Researcher: The target is the chemotaxis protein CheW, from the Terrabacteria group: MLDNLNDSEPFILFELAGTTYALRSYFVQQMEMIEQITPVPNAAPFVEGVVFSRGQVIPAVNLRVRFGLEKIPYNPRTRLIVIHAGSRTVGVIADTAREFISVPVSTIQPPPEAISGLSSKYLEGIVTLGERLVLILNAEELLNSAEIEE

The starting design is a 65-residue minibinder: MSIEEIIDIAENSDDPEEYQSALPVVLQAIRRYYRTGDPAELGISDEQLERMWRILARYVNSVFQ

Where do they meet?

Modeller: The binder's second and third helices cover a largely hydrophobic patch of strands and loops. Helix 2 lies over target Thr38, Val50, Phe52 and Val57, and helix 3 over target Val40, Pro41, Val47 and Pro59. Just beyond it, binder Phe64 rests among target Phe46, Val61, Arg66 and Val90. All structures and outcomes here are computed, not measured.

Researcher: What do the binder mutations Leu56Tyr and Tyr59Arg do together?

Modeller: The pair is predicted to bind far worse. Originally, Leu56 touches target Val40, while Tyr59 covers target Val57 and Pro59 and hydrogen-bonds to the Val57 backbone. The variant has no reliable pose; added bulk and charge may suit this surface poorly.

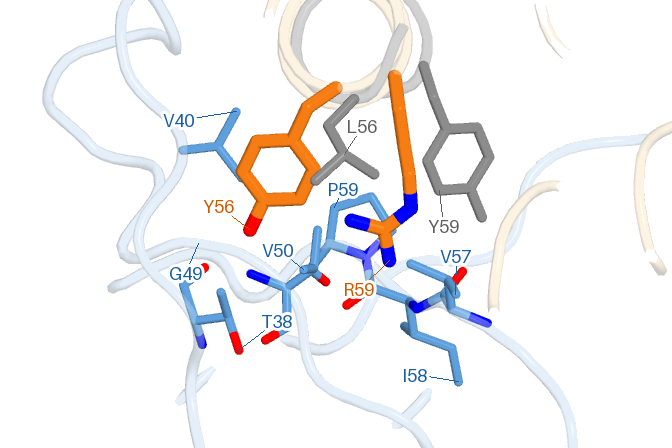
Leu56Tyr and Tyr59Arg are overlaid on the earlier pose, with old side chains gray, new ones orange, and target residues including Val40, Val57 and Pro59 blue. Throughout, dashed lines are the polar contacts of just the one model drawn; the description keeps to bonds found in a majority of the models.

Researcher: And Val60Leu?

Modeller: The modelled interface deteriorates sharply. Val60 sits against target Val47 and Pro59, but with leucine the binder cannot be placed confidently. Both residues are hydrophobic, so shape is the likely issue.

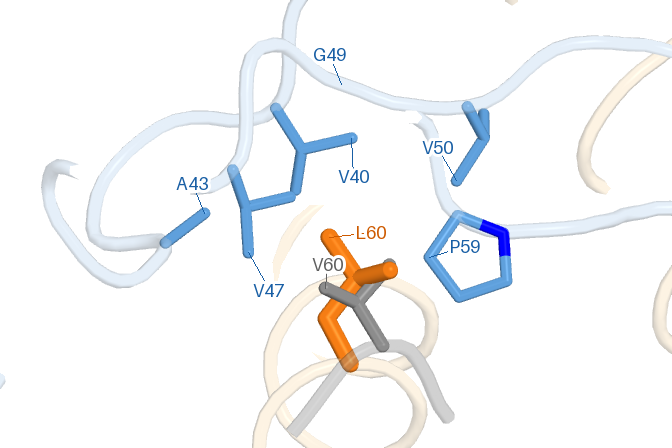
Val60Leu is shown beside target Val47 and Pro59.

Researcher: What about Pro24Leu in helix 2?

Modeller: It is predicted to weaken binding. Proline lies against target Phe52 and Val57, whereas leucine leaves the pose uncertain. The compact ring may fit better there.

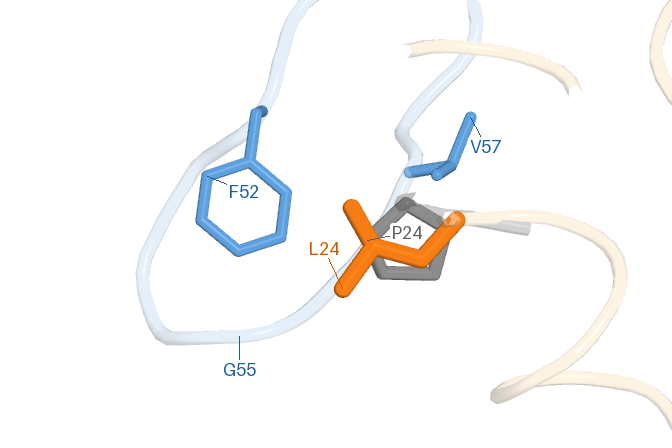
Pro24Leu appears with target Phe52 and Val57.

Researcher: How do Leu56Glu and Tyr59Asp fare?

Modeller: They bring a large predicted loss. No dependable pose remains, plausibly because burying carboxylates against target Val40, Val57 and Pro59 is costly.

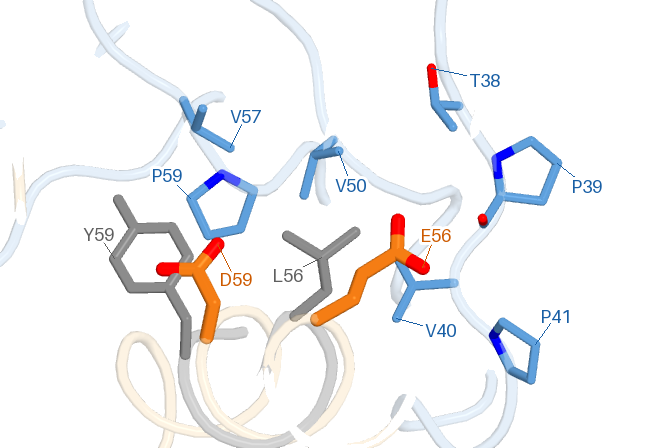
Leu56Glu and Tyr59Asp are overlaid on the earlier pose near target Val40, Val57 and Pro59.

Researcher: And Ile30Met with Val63Asn?

Modeller: This variant is predicted to bind much worse. Ile30 only grazes target Thr38, while Val63 meets target Pro59 and Val90. Polar asparagine may suit those neighbours badly, but the new pose is uncertain and neither mutation is isolated.

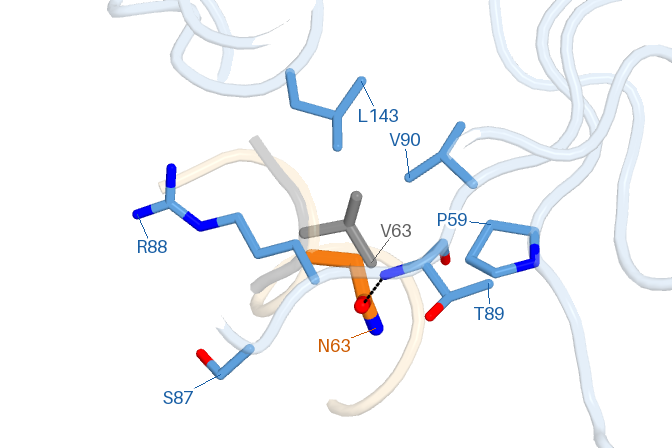
Val63Asn is shown near target Pro59, Arg88 and Val90.

Researcher: What happens with Val60Trp and Phe64Ile?

Modeller: They are predicted to weaken binding greatly. Tryptophan may crowd target Val47 and Pro59, and isoleucine may fill the space by target Phe46 poorly. Without a trustworthy pose, both remain guesses.

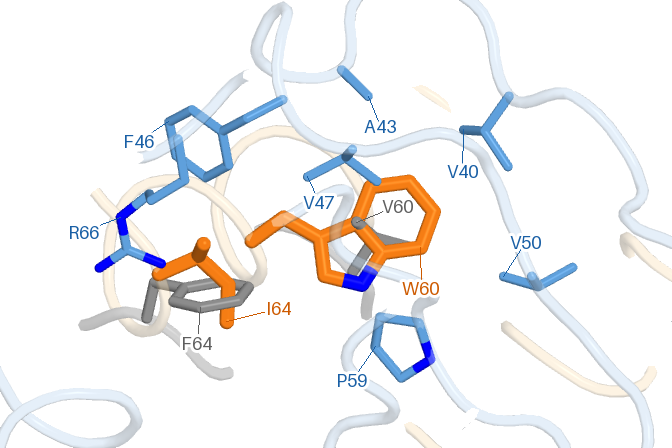
Val60Trp and Phe64Ile appear with target Phe46, Val47 and Pro59.

Researcher: What of Leu23Val and Trp53Lys?

Modeller: Predicted binding is about the same, so the starting sequence remains the working design. Valine keeps leucine's contact with target Val57. Lysine keeps tryptophan's contact with target Pro41 but loses Val40, which binder Val60 now touches.

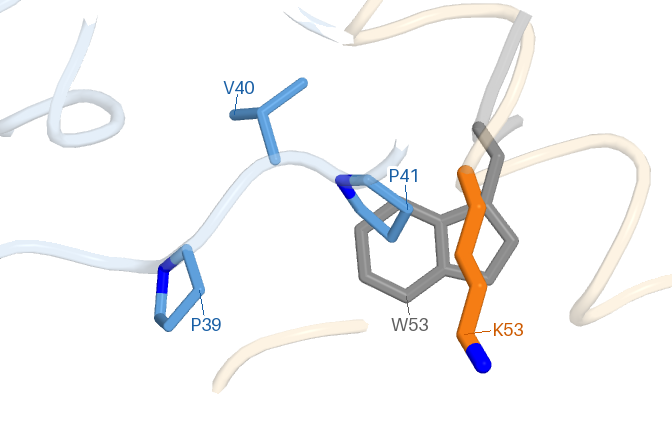
Trp53Lys is shown beside target Val40 and Pro41.

Researcher: And Trp53Tyr with Val63Met?

Modeller: The modelled interface improves, and both enter the working design. Tyr53 retains target Pro41 but gives up Val40. Met63 keeps valine's packing and its backbone hydrogen bond to target Arg88, and now also packs against that arginine. Its reach may help, though this step does not separate the mutations.

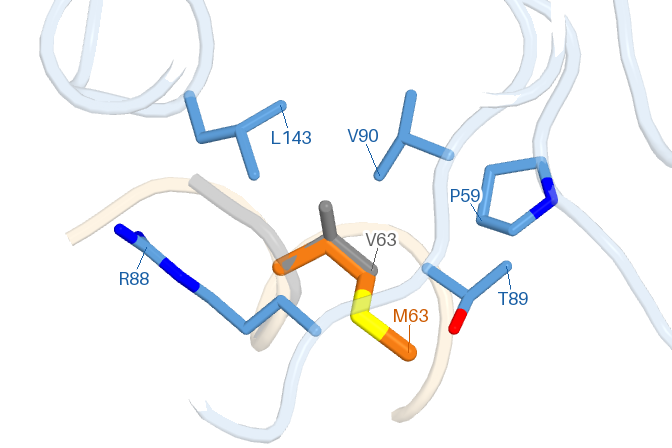
Val63Met appears among target Pro59, Arg88 and Val90.

Researcher: What follows from Pro39Leu and Met63Val?

Modeller: There is little predicted change, and neither is kept. Binder position 39, in a loop, makes no lasting target contact either way. Val63 loses packing against target Pro59 and Arg88 at little apparent cost, which cautions against crediting methionine alone for the previous step.

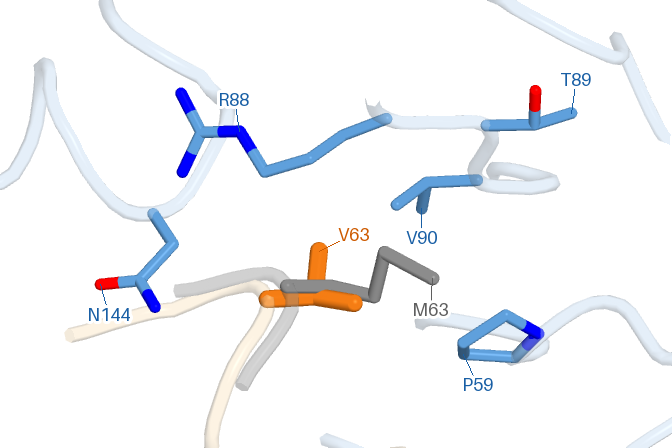
Met63Val is shown with target Pro59, Arg88 and Val90.

Researcher: How about Met63Glu and Phe64Ile?

Modeller: These are predicted to bind worse. Glu63 hydrogen-bonds to the backbone of target Thr89 but loses Arg88 and Val90. Ile64 misses target Val47 and Leu143, which phenylalanine reaches in the working design. The new bond apparently cannot offset the lost contacts.

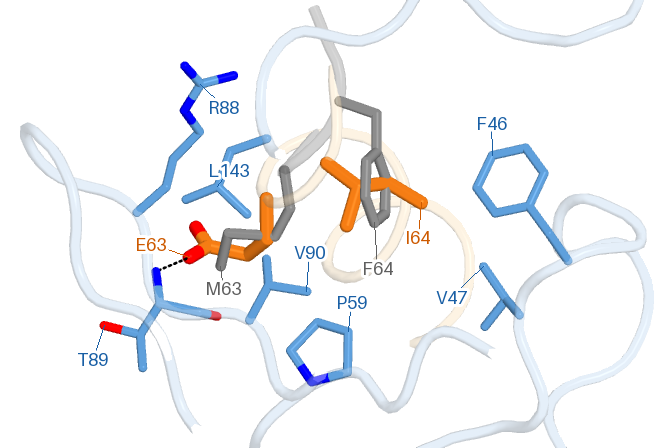
Met63Glu and Phe64Ile appear near target Phe46, Thr89 and Val90.

Researcher: And Phe64Asn alone?

Modeller: The predicted loss is large. Phenylalanine occupies a hydrophobic cluster including target Phe46, Val61 and Val90, and asparagine yields no convincing pose. That spot probably needs a nonpolar side chain.

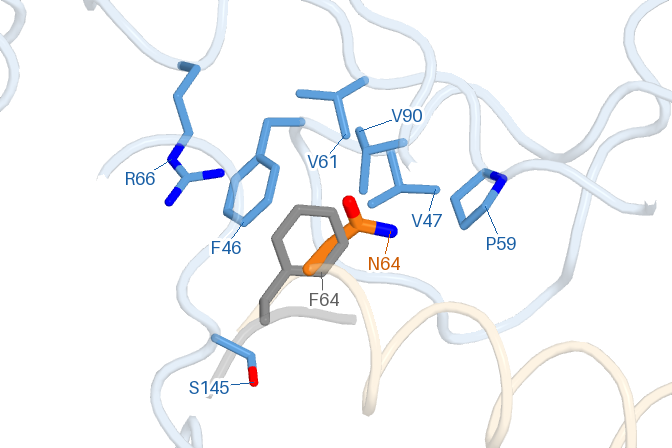
Phe64Asn is shown among target Phe46, Val61 and Val90.

Researcher: What do Met63Val and Phe64Leu give?

Modeller: The modelled interface holds roughly level, and the working design stays. Val63 loses target Val90. Leu64 loses target Phe46, Val47 and Leu143 but keeps Val61 and Val90, and its backbone hydrogen-bonds to target Ser145. An aromatic ring seems dispensable here.

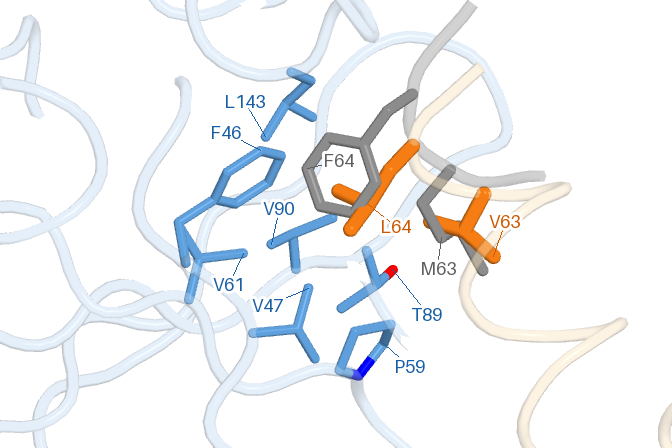
Met63Val and Phe64Leu appear with target Pro59, Val61 and Val90.

Researcher: And Pro24Glu with Phe64Met?

Modeller: The pair is predicted to weaken binding. Glu24 keeps target Phe52 but loses Val57. Met64 makes the same contacts as the tolerated leucine, so suspicion falls on glutamate, without proof.

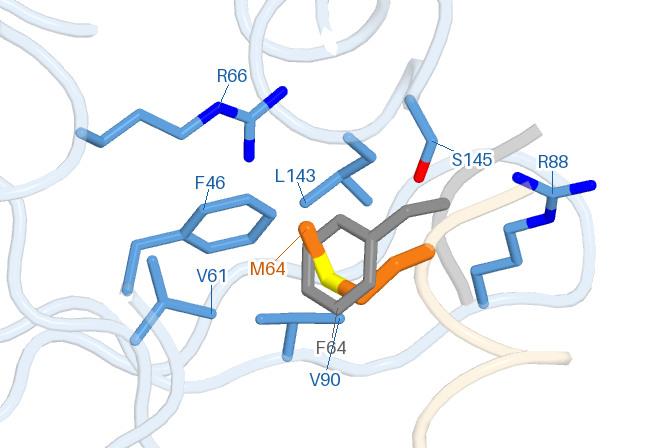
Phe64Met is shown near target Val61, Val90 and Ser145.

Researcher: What does Tyr53Pro do?

Modeller: The modelled interface deteriorates. Proline still touches target Pro41, but binder Ala57 loses target Asn42 and binder Met63 loses target Pro59. Lacking a backbone amide hydrogen, proline may disturb helix 3.

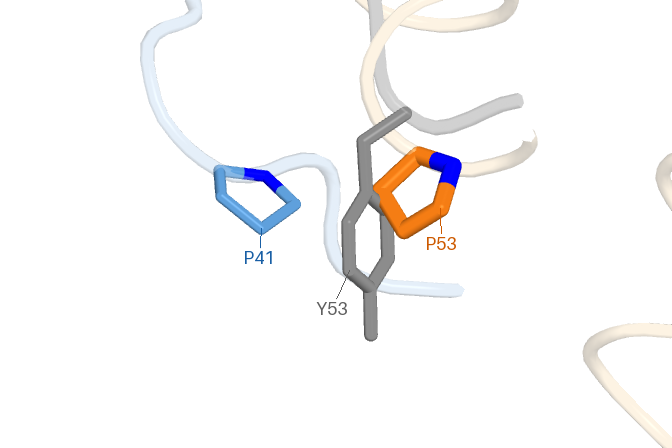
Tyr53Pro appears beside target Pro41.

Researcher: And Tyr34Arg in helix 2?

Modeller: It is predicted to strengthen binding and joins the working design. Tyrosine lies against target Thr38 and Pro39 and hydrogen-bonds to the latter's backbone; arginine keeps only the Pro39 packing. Binder Asn61 gains target Ala43, but other packing is lost, so the contacts do not explain the gain.

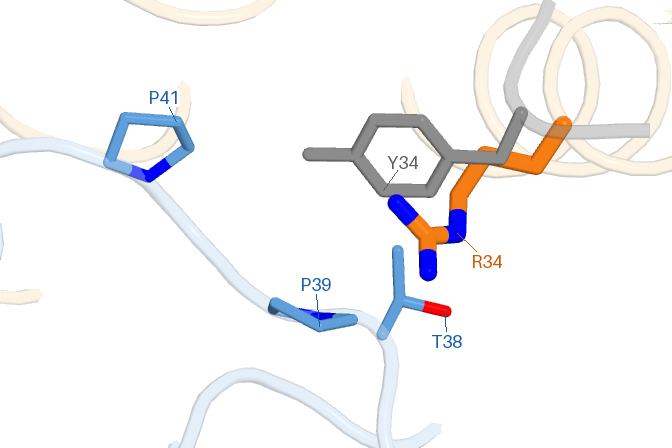
Tyr34Arg is shown with target Thr38, Pro39 and Pro41.

Researcher: What about Pro24Gln and Asn61Ser?

Modeller: That step is a predicted loss. Gln24, like glutamate, loses target Val57. Asn61 hydrogen-bonds to the backbone of target Asn42 and Ala44, while the shorter serine has no stable contact. Either change could be responsible.

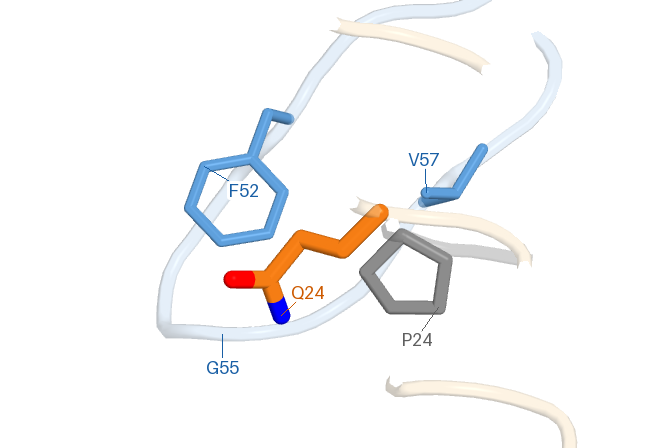
Pro24Gln appears beside target Phe52 and Val57.

Researcher: How do Val60Ile and Phe64Leu fare?

Modeller: The variant is predicted to bind better, and both mutations are carried forward. Ile60 keeps target Val47 and Pro59 and adds Val40 and Val50. Leu64 keeps target Val61 and Val90 but loses Phe46 and Val47. Isoleucine is the likelier contributor, though not isolated: it extends valine while preserving the branch near the backbone that leucine and tryptophan lack.

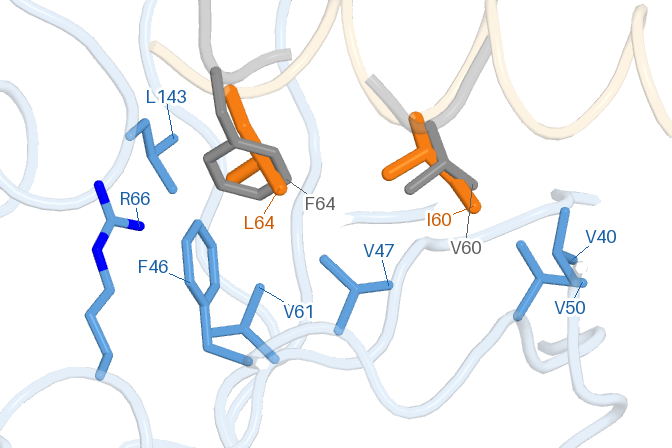
Val60Ile and Phe64Leu are shown among target Val40, Val47, Val50 and Val61.

Researcher: And Ala57Leu with Tyr59Phe?

Modeller: Predicted binding hardly changes, so neither is kept. Alanine only brushes target Val40 and Pro41, whereas leucine rests on target Asn42 and Ala43. Phe59 keeps tyrosine's packing but loses the hydrogen bond to target Val57. The effects may cancel, or both may be small.

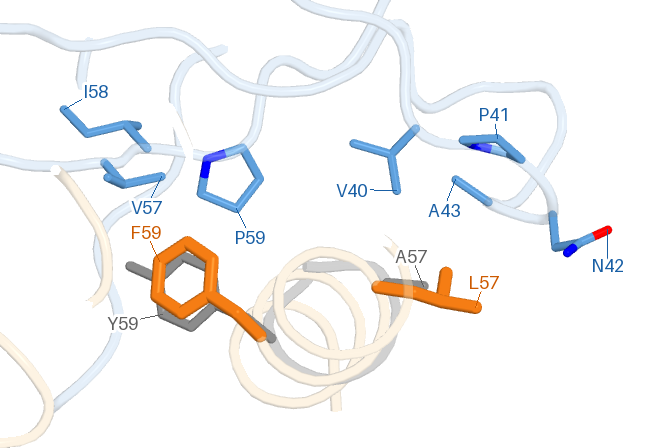
Ala57Leu and Tyr59Phe appear near target Asn42, Ala43, Val57 and Pro59.

Researcher: Which design comes out best overall?

Modeller: The one carrying Tyr34Arg, Trp53Tyr, Val60Ile, Val63Met and Phe64Leu. It has a confidently modelled interface and is predicted to bind far better than the start: MSIEEIIDIAENSDDPEEYQSALPVVLQAIRRYRRTGDPAELGISDEQLERMYRILARYINSMLQ

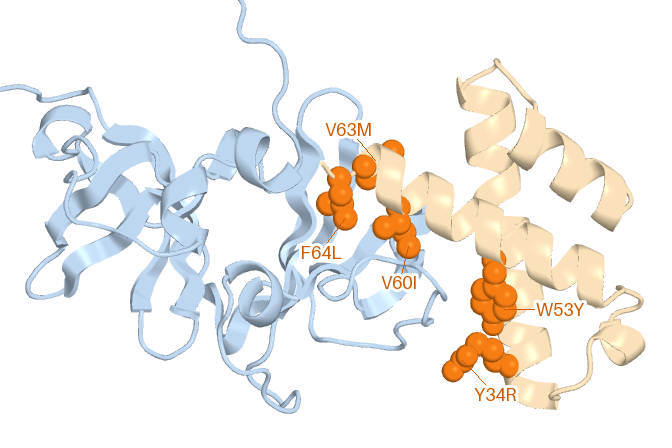
The final complex shows the target in pale blue and the binder in pale orange, with side chains that differ from the start as orange spheres.

Researcher: So what does this target want from a binder?

Modeller: The predictions favor closely fitted hydrophobic side chains. On helix 2, binder Leu23, Pro24 and Leu27 cover the patch around target Phe52 and Val57, while Arg31 hydrogen-bonds to target Gln36 and Thr38. Every variant replacing Pro24 is predicted to bind worse, and arginine is preferred to tyrosine at binder position 34.

On helix 3, they favor Tyr53 by target Pro41, Leu56 on target Val40, an aromatic ring at 59 over target Val57 and Pro59, and a beta-branched residue at 60, with isoleucine in the best design. Near the binder's end, methionine or valine suits 63, and leucine or phenylalanine suits 64, against target Val61 and Val90.

They disfavor proline at binder position 53, leucine at 60 and asparagine at 64. Charges at 56 and 59, tryptophan at 60 and polar residues at 63 also look unfavorable, though that evidence comes only from paired mutations.